# Engineering a nanobody against a bacterial DUF433 domain-containing protein

The target, a DUF433 domain-containing protein or one domain of it: MGDWQYLVERPHPWRRQLYIKGRKLLASTVWQDMVVNQMSLEEAAENWNLPLAAVEEAIRYCESHQELLKLEAEEERYRLQEQGVSLEPKTTH

The starting nanobody: EVQLLESGGGEVQPGGSLRLSCAASGFTFSSSYMSWYRQAPGKQREWVSTILSDGSTKYAESVKGRFTISRDNAKNTLYLQMSSLRAEDTAVYYCAKILVLWTPGGPIIGAPIYWGQGTLVTVKP

In silico complex, binder last:
């Protein structure tokens, strides 16, 4: 049981989250798309031209790796700020 | 591949108006959070405006009331309507696709992860 049939790590200096196998598409992009647009699995699979099972894996991966995804979103902001980009203010809860 | 291509920049008199466009491809535009940034000569690139996938909008204070961000999901196009232009609005304007991550407390608007090439807006005396 290699645990992901449709997700793969890609080489990156600091990003560790997984991509859809065969694409430069993050699993989190697929998951976010579903959440934001309230898509069914079938709608997401059609939209991305993916097997239903790949969409299901993306959801499962993202739901089980929330802390990693949050850390990497924060890392992206930090690196841009170091480069002198004045970013949109964060929304906190 | 994600591609963003800005257009509509040009030279305009103070008080004038321009509409910028950004043609997007290589991702699902309708679910994306999109922003405009700008960079004046010798200054850091700064956030101007963001539009969320549900159409809600946010603006930097320096442009609020003068600029309007909008989107046309059928055309995969982001817009920035600029009016009451001032000399300090002179800059290269960039379209950006924003990384947004869901957290236990809700979505966090992250950072631009893809940029267009920019379009120059010059406000002349």

The site combines helices and loops. Target Gln32 to Asn37, Asn47 and Trp48 offer mixed polar and nonpolar surface, Ala73 to Leu80 includes charges of both signs, and a tail runs from Gly84 to His93. The nanobody starts with CDR1 and CDR3 against the helices, and its framework and CDR2 along the tail. Numbering is sequential in each chain and follows no antibody scheme.

All structures and binding outcomes here come from computation rather than experiment. Each round changes the parent, the best design so far, and only an improvement replaces it.

## Round 1: S30L, Y33I and P112I

Engineered into the starting design, S30L, Y33I and P112I loosen predicted binding. Binder Pro112 originally rests against target Leu80 and Leu87, whereas binder Ser30 only grazes target Asn37 and binder Tyr33 has no consistent partner. Losing the rigid proline may disturb a hydrophobic fit, but the variant cannot be placed reliably, so the cause is uncertain.

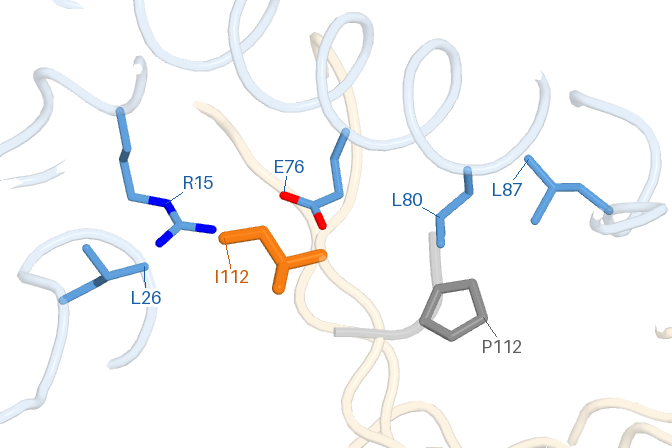
P112I laid onto the parent's pose, with the old side chain gray, the new one orange and target residues, including Leu80 and Leu87, blue. Dashes in these pictures mark polar contacts in a single prediction; the text follows the consensus of the predictions, so the two can differ.

## Round 2: S31L and I108Q

What S31L and I108Q produce is essentially unaltered predicted binding. Binder Ser31 hydrogen-bonds to target Asp33. Leucine gives up that bond, but lies against target Asn37 and Met39 and bonds to Asn37 through its backbone, plausibly an even trade. Binder Gln108 only brushes target Thr91.

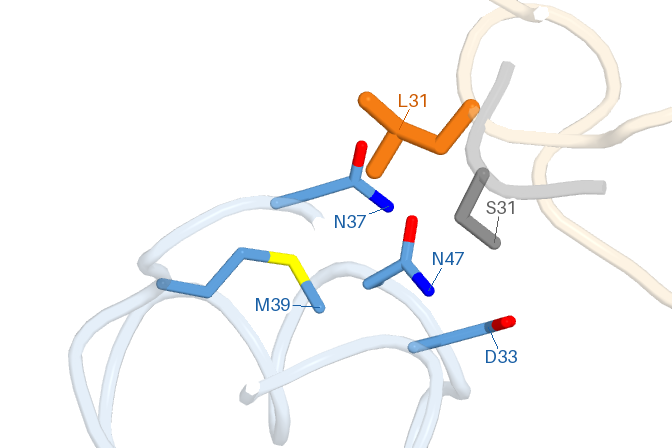
S31L beside target Asp33, Asn37 and Met39.

## Round 3: I108Q and I109P

I108Q and I109P leave the modelled hold on the target about as it was. Binder Pro109 settles against target Glu88, which isoleucine hardly reached, while binder Gln108 skims target Thr91 and Thr92. Binder Leu101 loses target Leu69, perhaps offsetting the gain. Neither change is kept.

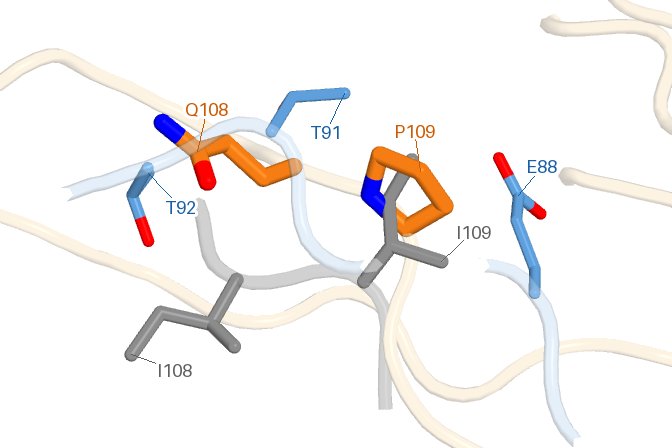
I109P and I108Q near target Glu88, Thr91 and Thr92.

## Round 4: F29I and I109P

F29I and I109P push predicted binding upward, and both pass into the new parent. Binder Pro109 now lies against target Lys90. Binder position 29 has no lasting contact in either form, yet its neighbours rearrange: Thr28 adds a backbone hydrogen bond to target Asn47, and Ser31 exchanges its bond to target Asp33 for bonds to Asn37 and Asn47. The smaller isoleucine may let CDR1 reseat, although neither change is tested alone.

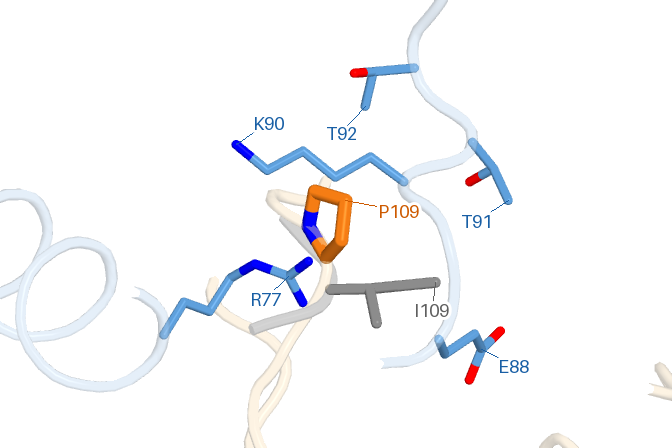
I109P among target Arg77, Glu88 and Lys90.

## Round 5: S31D, G110Y and Y114A

Introduced into this parent, S31D, G110Y and Y114A greatly loosen predicted binding. All three replaced residues make hydrogen bonds: Ser31 to target Asn37 and Asn47, the Gly110 backbone to target Arg77, and Tyr114 to target Thr29. Alanine lacks tyrosine's ring and hydroxyl, and replacing glycine may strain CDR3, but no dependable pose emerges to check these ideas.

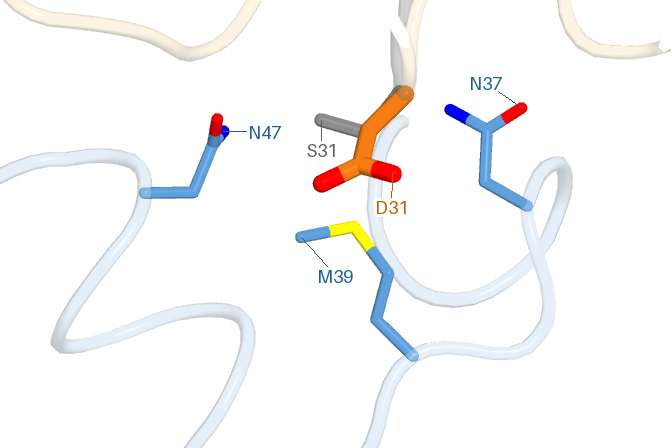
S31D with target Asn37, Met39 and Asn47.

## Round 6: P104S and P107A

What P104S and P107A yield is much the same computed binding, so the parent stands. Binder position 104 just reaches target Gln66 as either proline or serine, and position 107 has no regular partner before or after. Both rings appear dispensable in this parent.

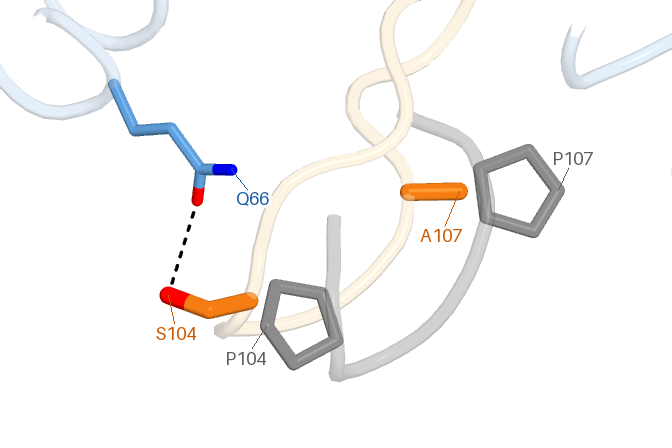
P104S and P107A, with target Gln66.

## Round 7: S31H, L99Y and A111K

S31H, L99Y and A111K leave the predicted hold far looser. In the parent, Ser31 bonds to target Asn37 and Asn47, Leu99 touches target Thr29, and Ala111 fits against target Glu76 and Arg77. Every replacement is larger, and lysine brings positive charge near that arginine. Crowding or repulsion is plausible, though the variant's position is unresolved.

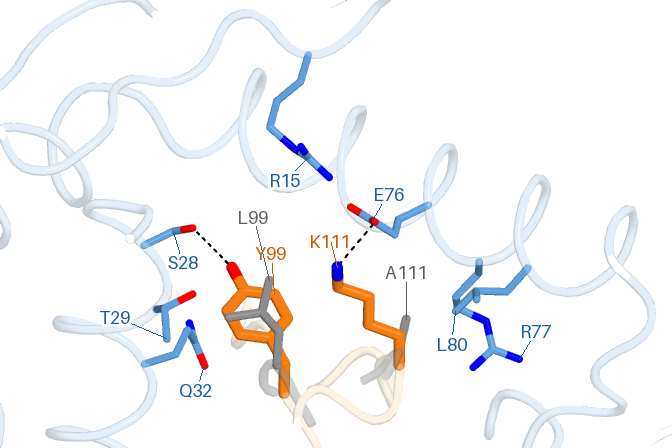
L99Y and A111K near target Thr29, Glu76 and Arg77.

## Round 8: K58R, I98V and I108Q

K58R, I98V and I108Q push predicted binding sharply upward, and all three are carried forward. Binder Arg58 keeps the salt bridge to target Glu88, and its broad guanidinium group may suit that carboxylate better. Binder Ile108 scarcely met target Lys70, whereas glutamine lies on target Thr91 and hydrogen-bonds to its backbone. Binder Val98 has no persistent contact, but neighbouring Leu99 moves from target Thr29 to Glu76, and binder Val100 gains target Gln32.

Variants containing I108Q brought no gain in rounds 2 and 3, so the credit belongs to the combination.

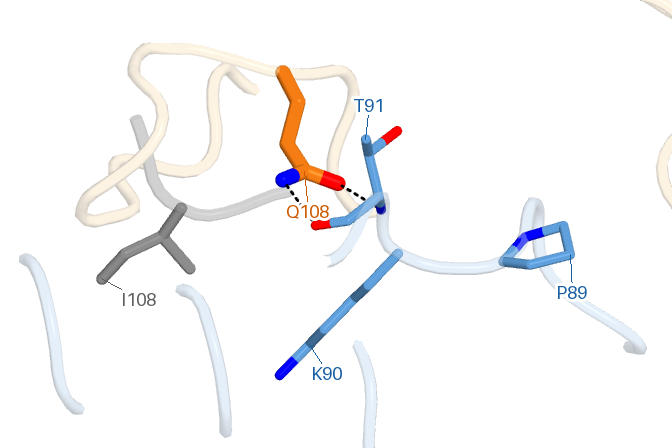
I108Q beside target Pro89, Lys90 and Thr91, with the old binder laid onto the new pose.

## Round 9: Y33L, K97Y and Q108S

Built into the new parent, Y33L, K97Y and Q108S loosen predicted binding. Binder Lys97 forms a salt bridge with target Asp33 and lies against target Trp48, while the neutral tyrosine touches target Thr29 instead. Binder Leu33 loses tyrosine's contact with target Val36. Binder Ser108 keeps the bond to target Thr91 but not the packing. Any of these losses could contribute.

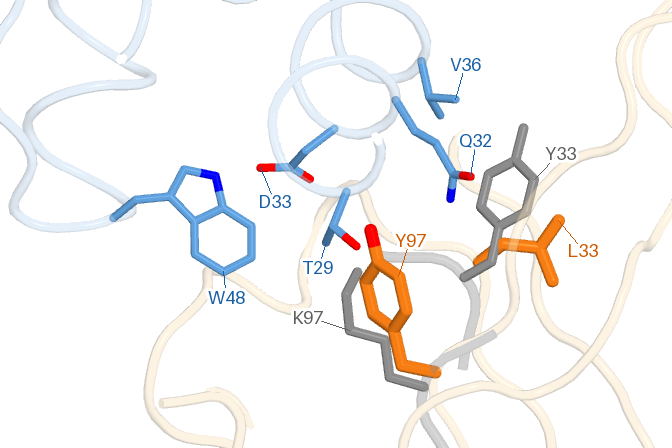
K97Y and Y33L with target Thr29, Asp33, Val36 and Trp48.

## Round 10: K97Y and L101E

What K97Y and L101E produce is much weaker predicted binding. Binder Tyr97 touches target Thr29 and Trp48, but again the bridge to Asp33 is gone. Binder Leu101 nestles among target Ala73, Glu74, Arg77 and Lys90, and glutamate replaces this packing with a salt bridge to Arg77. Long charged side chains have nonpolar stems, which may explain why leucine suits this patch.

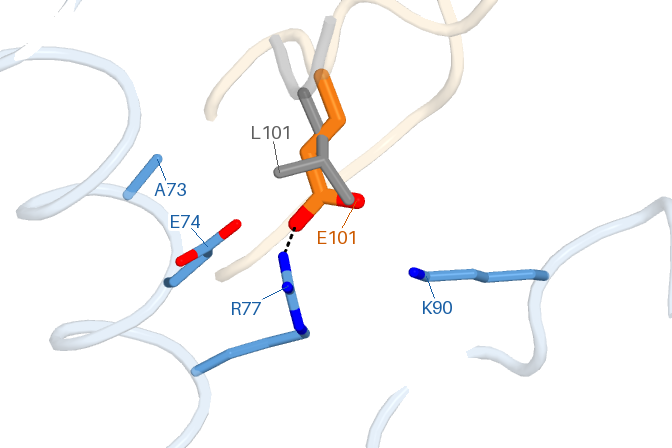
L101E among target Ala73, Glu74, Arg77 and Lys90.

## Round 11: W102F, Q108R and P112K

W102F, Q108R and P112K leave the modelled grip much looser. In the parent, Trp102 covers target Trp31, Val35 and Val36, Gln108 engages target Thr91, and Pro112 meets target Leu80. A smaller ring and a charge beside leucine could both spoil hydrophobic packing, but the variant gives no trustworthy pose.

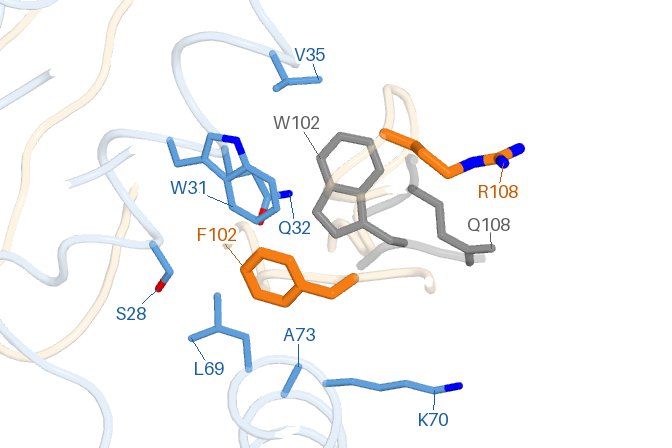
W102F and Q108R, with target Trp31, Val35 and Lys70.

## Round 12: I29F, R58K and Q108I

I29F, R58K and Q108I, all returns to starting residues, push predicted binding steeply downward. Binder Lys58 now hardly reaches target Glu88, and binder Ile108 touches target Thr91 without glutamine's hydrogen bond. Binder Phe29 still has no stable partner, though CDR1 contacts shift. The result supports the three earlier changes as a group.

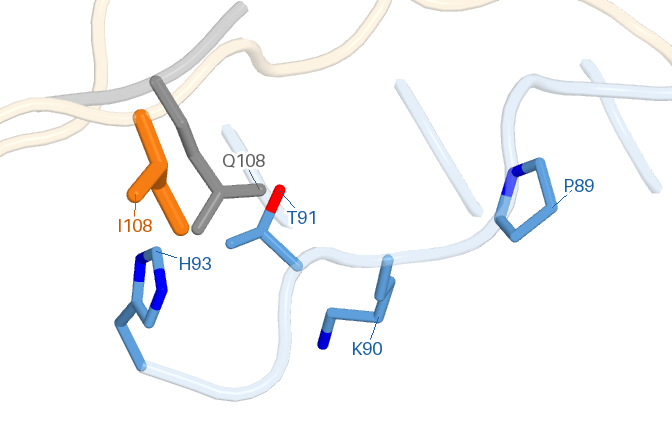
Q108I near target Pro89, Lys90 and Thr91.

## Round 13: P109E and Y114H

Engineered into the parent, P109E and Y114H markedly loosen predicted binding. Binder Glu109 exchanges proline's contact with target Glu88 for salt bridges to target Arg77 and Lys90. Binder His114 loses tyrosine's bond to the backbone of target Lys24, and binder Leu99, Val100 and Leu101 each shed packing. The new charge pairs apparently cannot repay these losses.

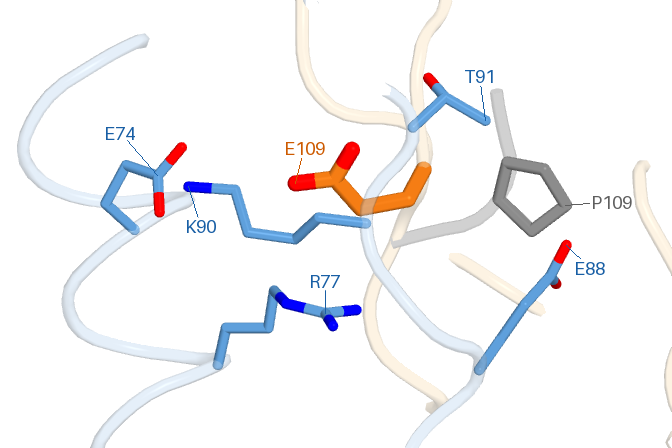
P109E with target Arg77, Glu88 and Lys90.

## Round 14: S53R and R58K

What S53R and R58K give is far weaker computed binding. Binder Arg53 retains serine's hydrogen bond to target Asn37, adds one to the backbone of target Val36, and packs against both. Binder Lys58 still bridges to target Glu88. These local contacts do not explain the decline. However, binder Tyr33 and Val100 lose target Val36, suggesting that the long arginine displaces them.

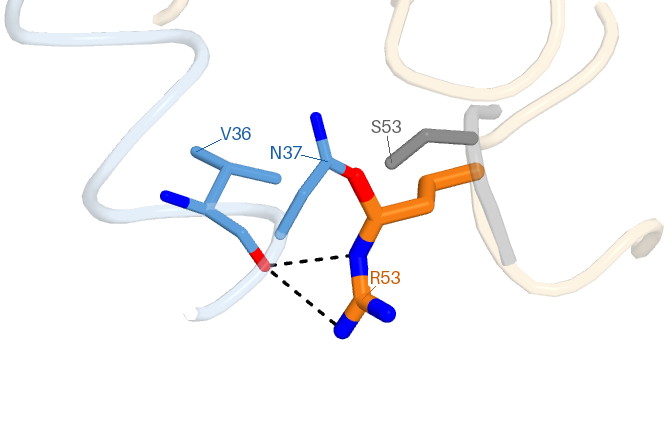
S53R beside target Val36 and Asn37.

## Round 15: K97E and L99F

K97E and L99F leave the expected hold far looser, and the nanobody adopts a different pose. With its charge reversed, binder position 97 leaves target Asp33 and Trp48 and pairs with target Arg77. Binder Phe99 meets target Trp31, Gln32, Leu69 and Ala73, where leucine met Glu76. Repulsion from target Asp33 may help drive the shift.

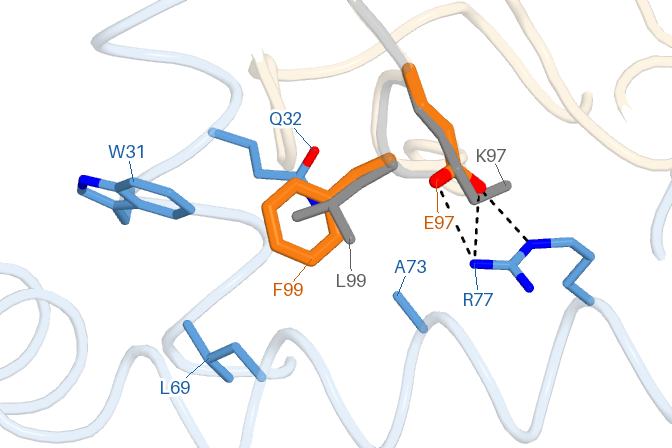
L99F and K97E near target Trp31, Gln32 and Arg77, with the old binder laid onto the new pose.

## Round 16: S31N, K97P and Y114R

S31N, K97P and Y114R push predicted binding far downward. The parent's Ser31 bonds to target Asn37, its Lys97 to target Asp33, and its Tyr114 to target Lys24. Proline cannot form lysine's salt bridge and may distort the base of CDR3, but the modelled arrangement is too uncertain to show new contacts.

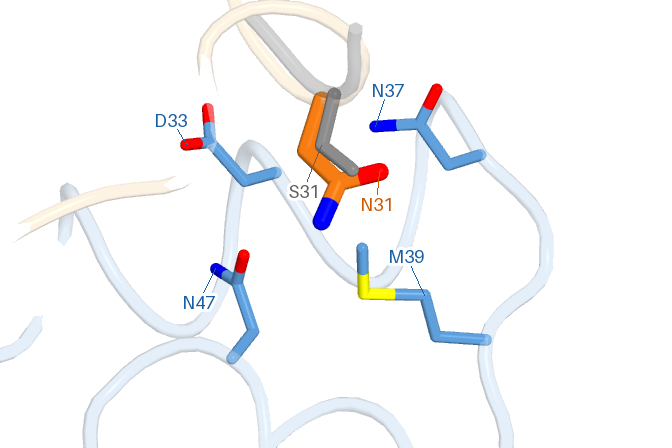
S31N laid onto the parent's pose, near target Asp33, Asn37 and Asn47.

## Round 17: F27W, Q108P and Y114D

Placed in the parent, F27W, Q108P and Y114D greatly loosen predicted binding. Binder Trp27 lies against target Trp48 as phenylalanine does. Binder Pro108 and Asp114, however, lose the hydrogen bonds to the target backbone at Thr91 and Lys24, respectively. Neither new side chain ordinarily donates a hydrogen bond, which makes these the likelier causes.

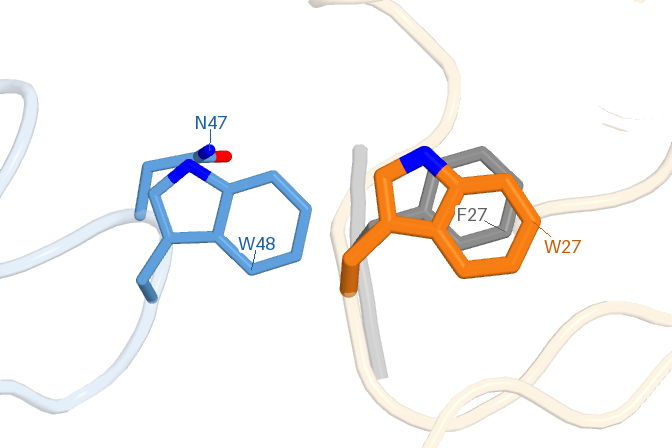
F27W beside target Asn47 and Trp48.

## Round 18: V100N and I113Y

What V100N and I113Y produce is much weaker predicted binding. Binder Asn100 keeps valine's contacts with target Gln32 but loses the nonpolar target Val36. Binder Tyr113 stays on target Leu26, reaches target Arg15 and hydrogen-bonds to target Tyr19. Meanwhile binder Leu99 and Leu101 lose partners, so the additions may come at the expense of the CDR3 fit.

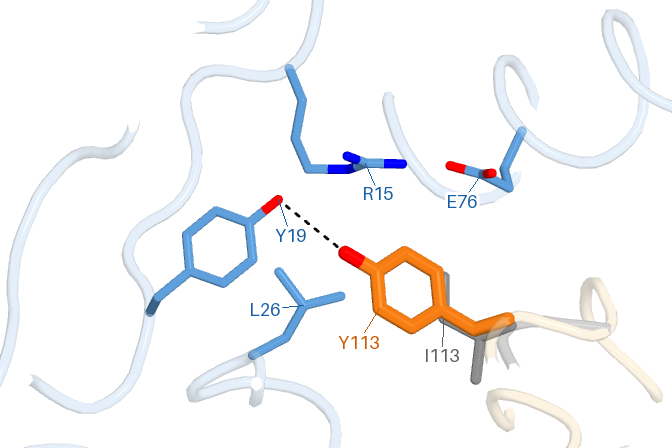
I113Y among target Arg15, Tyr19 and Leu26.

## The final design and what the target favors

The best predicted binder is the design from round 8, far ahead of the start. It carries F29I, K58R, I98V, I108Q and I109P.

Its sequence: EVQLLESGGGEVQPGGSLRLSCAASGFTISSSYMSWYRQAPGKQREWVSTILSDGSTRYAESVKGRFTISRDNAKNTLYLQMSSLRAEDTAVYYCAKVLVLWTPGGPQPGAPIYWGQGTLVTVKP

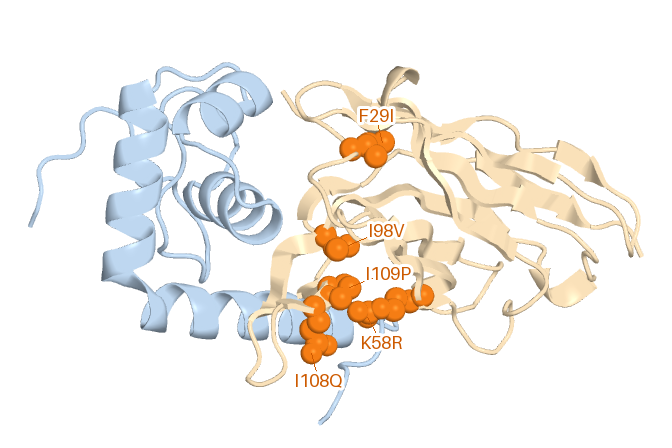
The final complex, with the target pale blue, the binder pale orange and side chains that differ from the start as orange spheres.

The predictions favor a binder that grips the tail and the helices together. Along the tail, binder Arg45 and Trp47 pair their backbones with that of target Ser86, and binder Tyr37 covers target Val85 and Leu87. The preferred combination places arginine at 58 and proline at 109 against target Glu88, with glutamine at 108 bonding to target Thr91.

On the helices, the models favor nonpolar binder side chains: Phe27 on target Trp48, Val100 and Trp102 around target Val36, and Leu99, Leu101, a small Ala111 and Pro112 along target Ala73 to Leu80. Polar binder residues complete the fit, with a positive Lys97 for target Asp33, compact serines at 31 and 53 for target Asn37, and Tyr114 for the backbone of target Lys24.

The predictions disfavor variants that replace binder Lys97, Pro112 or Tyr114, add bulk at 53, or trade CDR3 packing for new charge pairs. Because every round combines changes, each single-position preference remains an inference.